Minibinder variants against an MBL fold metallo-hydrolase

The target is an MBL fold metallo-hydrolase: MPLKIKWLGHASFLIEVSDKRIYIDPYALSEGPEPADLILITHDHYDHCDVNAINEIKKLRTHILGSEGVAKKISDTGILRPGDVTDFNGIKIKAVPSYNIGKHFHPRGSGIGFVIEAEGKRVYHAGDTDLIPEMKELEGITVALLPVGGTYTMNADEAVEAVKVIKPEIAVPMHYGSIVGSRADANRFKVRAERETETRIEILENRSLEI

The starting minibinder: SERLRRLRRELKEAYYEFRKATSPRQDEYSEEEIRRAFERFARLLRRVAREDPALRRMARHLLKHLERFWENR

Computed backbone of the complex, before any changes:
Amino acid sequence: MPLKIKWLGHASFLIEVSDKRIYIDPYALSEGPEPADLILITHDHYDHCDVNAINEIKKLRTHILGSEGVAKKISDTGILRPGDVTDFNGIKIKAVPSYNIGKHFHPRGSGIGFVIEAEGKRVYHAGDTDLIPEMKELEGITVALLPVGGTYTMNADEAVEAVKVIKPEIAVPMHYGSIVGSRADANRFKVRAERETETRIEILENRSLEI
Amino acid sequence: SERLRRLRRELKEAYYEFRKATSPRQDEYSEEEIRRAFERFARLLRRVAREDPALRRMARHLLKHLERFWENR
């Protein structure tokens, strides 16, 4: 059964797998969004933990998982810490480290990344991170969703180095195309990563990825 | 144009200051400082919506979200 990935802008993704809708970091969604079965939130910044977007997709049976900071802002949030693993209807969710090195916006411990495992596929959402040593511990990543916009996260060049460490089958650039970062950053990431690694780079503006 | 490039730089600077003022700490900002950062950022989004056709839709979308964020703060 296929796993579909839609980029909704910034760091927001919709993953459809096993008849479930999983949103990651819903923020400033277009009108009329489809309801969520599961919402994953990497950290409590306004551009990743958008209460209005969450309320638009939340239904009675919707589960929310996130960092401790997210749980302080969204009641009913199940807290995940790096290393935690939980199961949602046969879909495994693992929290992993996500933090800045030398920047003040995402201190170690304030947020998480996710590895989502379903249908034999592993999707890694890095959250707002720099290139961190723990990325070396990621194994069997089918798709890595990586920030490329710089300033608050990895820039395109640092994301290429992350691809070399993670060695995913596919990488998708994110965290660009709003105020910080542009399609040029995504293009630079794609050209360099495909030249320097075996990873295929997919830019998901106006299309989805099926694996 | 150079005028639009300058406007886009100002927006990025206002966004950076807003992000600093609303980030988890170590050096907390006063409520007045946070309000000023919000007001400058919102003001520049409005200017971009008026003056930059290429970014108009993005600026209007973000401004709506930013205003809702502030109301719920």

All structures and outcomes here are computed predictions, untested by experiment.

If R19K+K64Q is made, the binder is predicted to bind better. On helix 1, K19 keeps the salt bridge to target D47 and trades a hydrogen bond to target H45 for packing against H45 and Y46. On helix 3, Q64 gives up a salt bridge to target E31. The binder also shifts and forms new hydrogen bonds, and neither replacement can be credited alone. This variant becomes the incumbent, the design on which further replacements are made.

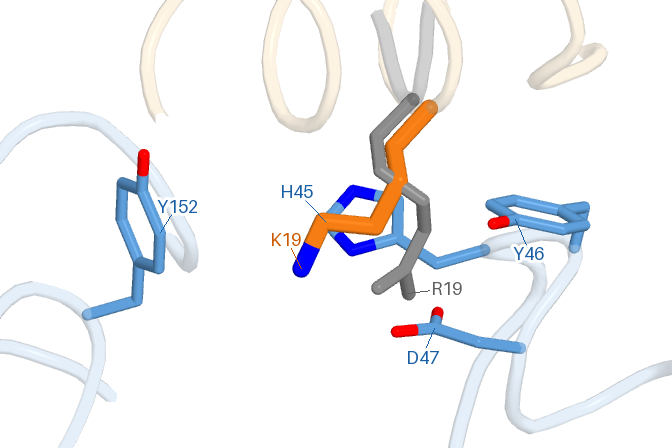
R19K beside target H45, Y46, D47 and Y152, with the old side chain gray, the new one orange and the target blue. Only one of the repeated predictions is pictured each time, with dashes for its possible hydrogen bonds; the text goes by what most predictions agree on, which may be fewer bonds.

Against the target, Y16T+F41L makes for a far worse binder in the prediction. T16 still touches target F105 and Y152, even adding a hydrogen bond to Y152, but L41 on helix 2 loses hold of target Y46 and I179. Lost hydrophobic packing may outweigh the new bond. The incumbent stays.

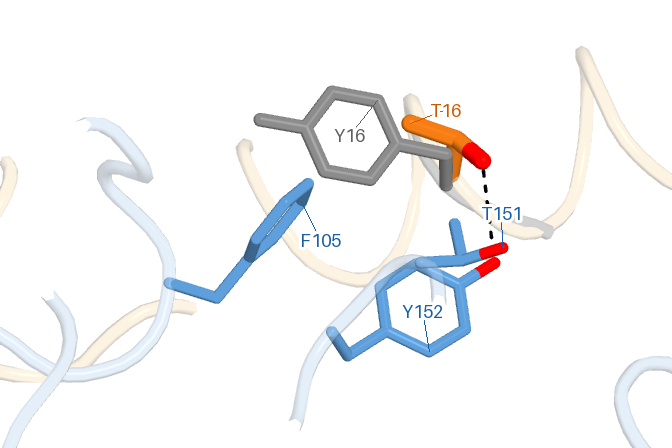
Y16T beside target F105, T151 and Y152, with the old binder overlaid on the new pose.

Y15V+R25T in the binder is expected to lower affinity sharply and is dropped. On helix 1, the small valine keeps target Y152 and I179 but no longer reaches Y46, D47 or V180. In the loop, T25 gains a hydrogen bond to target D44, apparently too little to compensate.

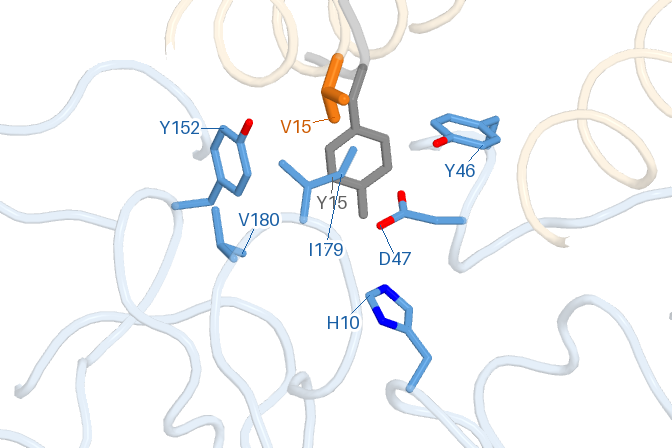
Y15V among target Y46, D47, Y152, I179 and V180.

If L11K is made, the binder is predicted to bind far worse, and the incumbent stands. L11 on helix 1 rests against target I179, and the variant cannot be placed reliably. A charge probably suits this hydrophobic contact poorly.

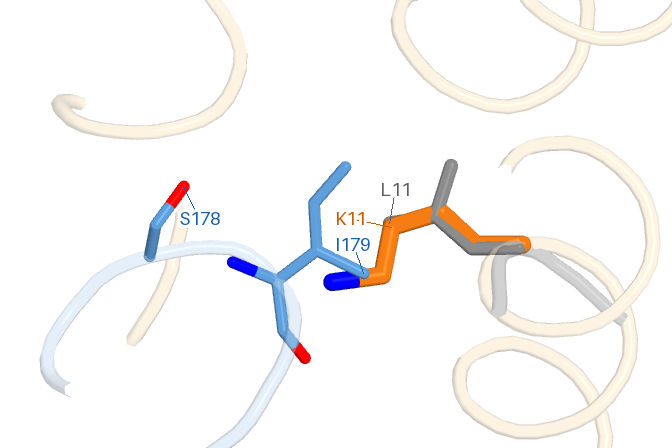
L11K overlaid on the earlier pose, near target S178 and I179.

K19Y+N72S makes for a far worse predicted binder and is set aside. Tyrosine cannot reproduce the salt bridge from K19 to target D47, whereas binder N72 on helix 3 only grazes target N52. The lost charge is the likelier cause, though no dependable pose is available to support this.

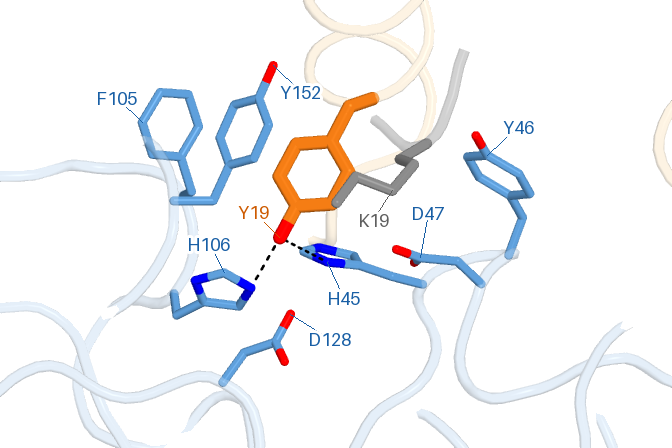
K19Y near target H45, Y46, D47 and Y152.

Y15F is expected to raise affinity and is carried forward. Removing the hydroxyl costs a hydrogen bond to target D47, and the ring leaves target Y46 and Y152 while staying against D47, I179 and V180. Binder H61 and H65 gain hydrogen bonds to the backbone of target A28 and L29, which suggests that the plain ring lets helix 3 settle more favorably.

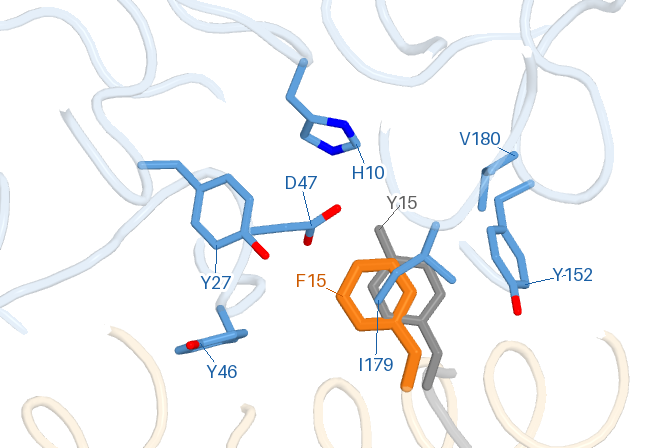
Y15F among target Y46, D47, Y152, I179 and V180.

If F15Y+F69W is made, modelled binding is far worse, so the incumbent remains. W69 on helix 3 still meets target Y46, but the restored Y15 does not touch target D47, and binder K19 loses its packing on target H45 and D47. This round both undoes a favorable replacement and enlarges a ring, and it cannot separate the two effects.

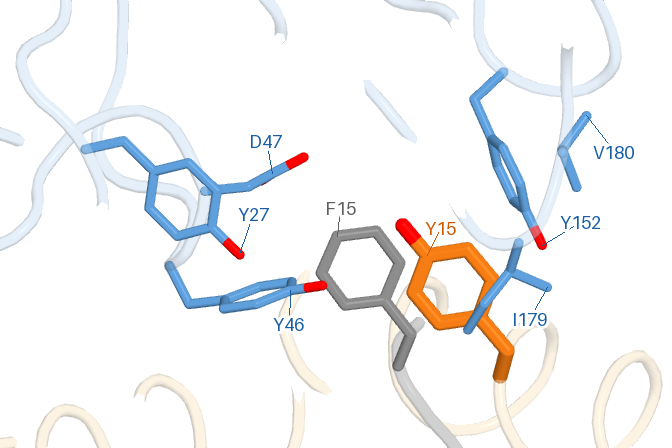
F15Y among target Y46, D47, Y152 and I179.

Against the target, K12R makes for an essentially unchanged binder in the prediction and is not adopted. This helix 1 position keeps its contact with target I179, loses V180, and retains a backbone hydrogen bond to target Y152. One long, positive side chain seems to serve about as well as the other.

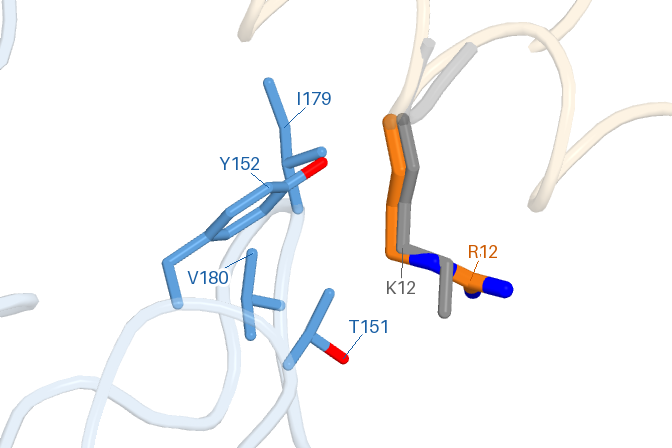
K12R beside target Y152, I179 and V180.

Y16I+F69V in the binder is expected to lower affinity greatly, leaving the incumbent in place. Binder Y16 lies against target F105 and Y152, and binder F69 against target Y46. With both rings exchanged for smaller, branched side chains, no trustworthy pose emerges. Lost aromatic packing is a plausible cause, but either replacement could be responsible.

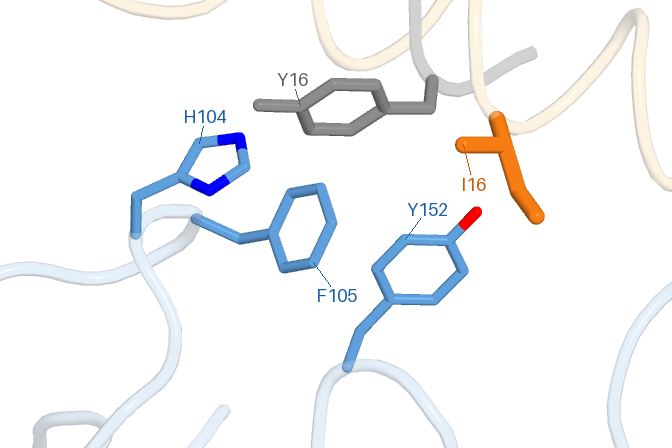
Y16I near target H104, F105 and Y152.

If D27G+Q64K is made, the binder is predicted to bind better, and both replacements enter the incumbent. K64 restores the salt bridge to target E31. Binder loop position 27 has no lasting target contact in either form, but its neighbors R25 and Q26 gain hydrogen bonds to target D44 and H45. Glycine may free the loop to approach, although its share is not isolated.

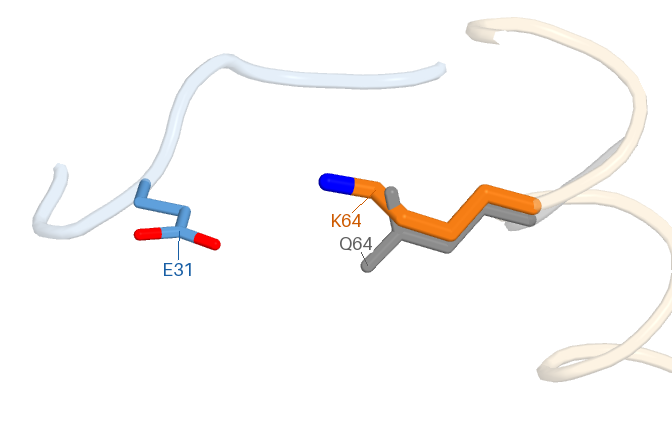
Q64K beside target E31.

Against the target, F69W alone makes for a far worse predicted binder and is rejected. The tryptophan still leans on target Y46, but the binder moves: its L11 and K12 lose target I179, and K12 also loses its backbone hydrogen bond to target Y152. The larger ring seems to fit only by displacing helix 1, and the new contacts made by binder F15 and K19 apparently do not repay that cost.

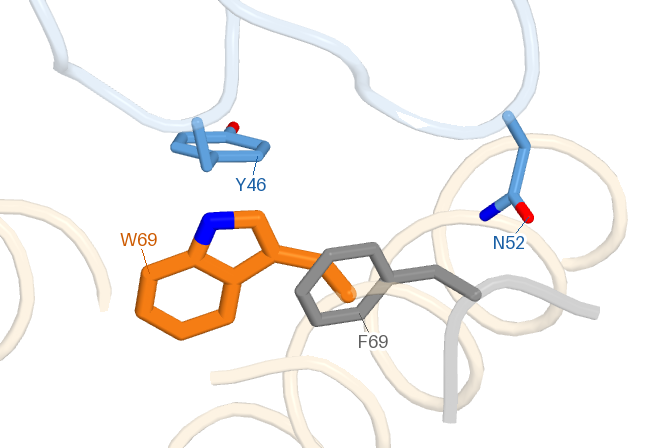
F69W beside target Y46 and N52.

K12D+R25T in the binder is expected to raise affinity, and the pair is kept. D12 leaves target I179 and V180 to lie against Y152 and hydrogen bond to it through the side chain. T25 gives up a bond to the backbone of target G109, but holds target D44 through its hydroxyl as well as its backbone. Short polar groups may suit both sites, though their contributions cannot be separated. Since R25T also appears here, Y15V is the likelier cause of the loss when those two are paired.

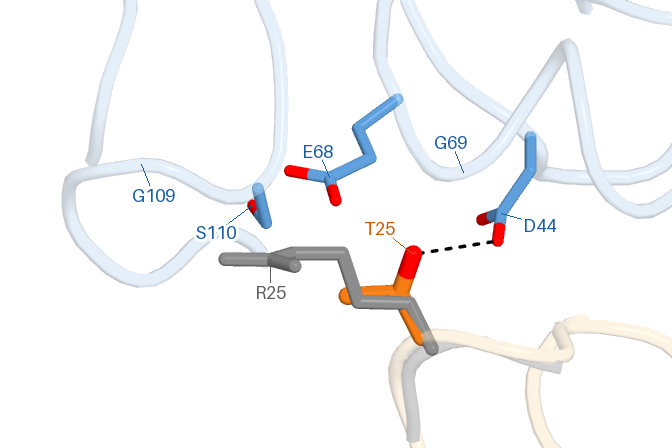
R25T near target D44, G109 and S110.

If F18I+H65V is made, computed binding is far worse, and the incumbent holds. F18 on helix 1 sits against target Y46, while H65 on helix 3 touches target A28 and hydrogen bonds to the backbone of L29. The variant's placement is uncertain. Isoleucine lacks the flat ring, valine cannot make that bond, and both are less suited to a helix than many side chains, so several causes are possible.

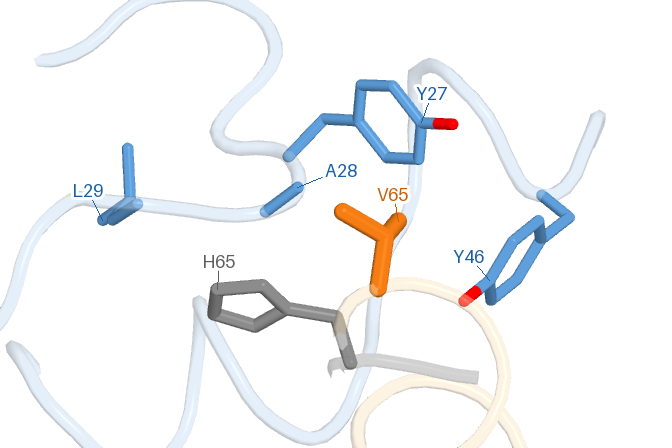
H65V overlaid on the earlier pose, near target Y27, A28, L29 and Y46.

Against the target, Q26N+H65Y makes for a much worse binder in the prediction and is not kept. In the loop, the shorter N26 keeps its hydrogen bond to target H45 but loses the packing. Y65 exchanges the bond to target L29 for bonds to D50 and the backbone of A53. Meanwhile, binder L62 and F69 come away from target I179 and Y46, respectively, which suggests that the added polar bonds cost more valuable hydrophobic contacts.

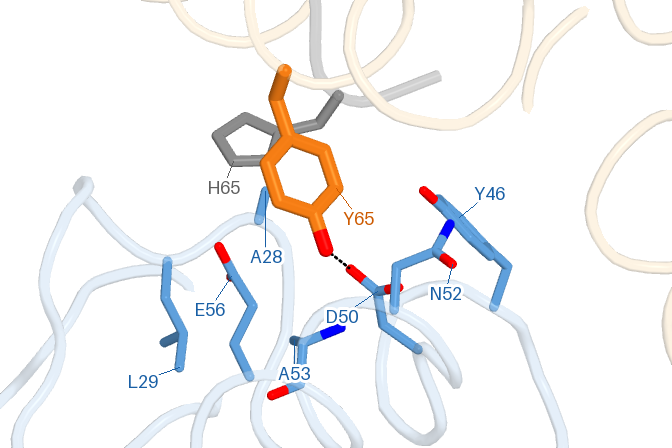
H65Y among target A28, L29, D50 and A53.

T22E+T25N in the binder is expected to lower affinity steeply and is discarded. T22, at the end of helix 1, bonds to target K73 through its backbone, and T25 holds target D44 and touches S110. Glutamate might seem a good partner for a target lysine, but the variant has no reliable pose, so contacts cannot explain the result.

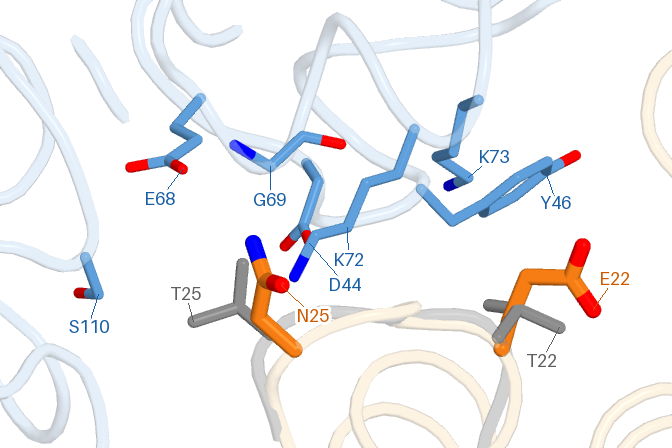
T25N and T22E overlaid on the earlier pose, near target D44, K72, K73 and S110.

The best design overall differs from the start by K12D+Y15F+R19K+R25T+D27G and is predicted to bind far better. Its sequence: SERLRRLRRELDEAFYEFKKATSPTQGEYSEEEIRRAFERFARLLRRVAREDPALRRMARHLLKHLERFWENR

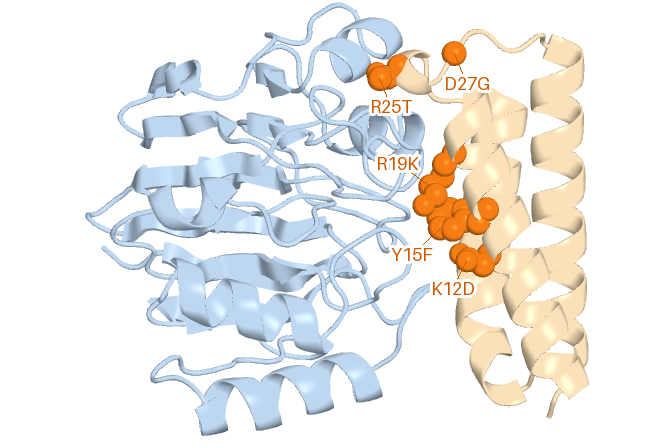
The whole final complex, with the target pale blue, the binder pale orange and the side chains that differ from the start as orange spheres.

The predictions favor a binder that covers target I179 and Y46 with hydrophobic side chains. Binder L11, F15, F41, M58 and L62 gather around I179, and binder F18, L66 and F69 around Y46, while binder Y16 lays a ring against target F105 and Y152. Phenylalanine is preferred to tyrosine at position 15 and to tryptophan at 69.

Around that core, they favor a positive side chain at binder position 19 for target D47, and short polar ones at 12 and 25 for target Y152 and D44. Binder Q26 serves target H45, with glycine beside it at 27, and binder H61 and H65 reach the backbone of target A28 and L29. These preferences are less certain, since they rest on paired replacements or on contacts alone.

The predictions argue against lysine at binder position 11 and extra bulk at 69. With the same caution about pairs, they also disfavor shrinking the aromatic side chains at 15, 16, 18, 41 and 69, removing the charge at 19, replacing H65, disturbing the threonines at 22 and 25, and gaining hydrogen bonds at the expense of hydrophobic packing.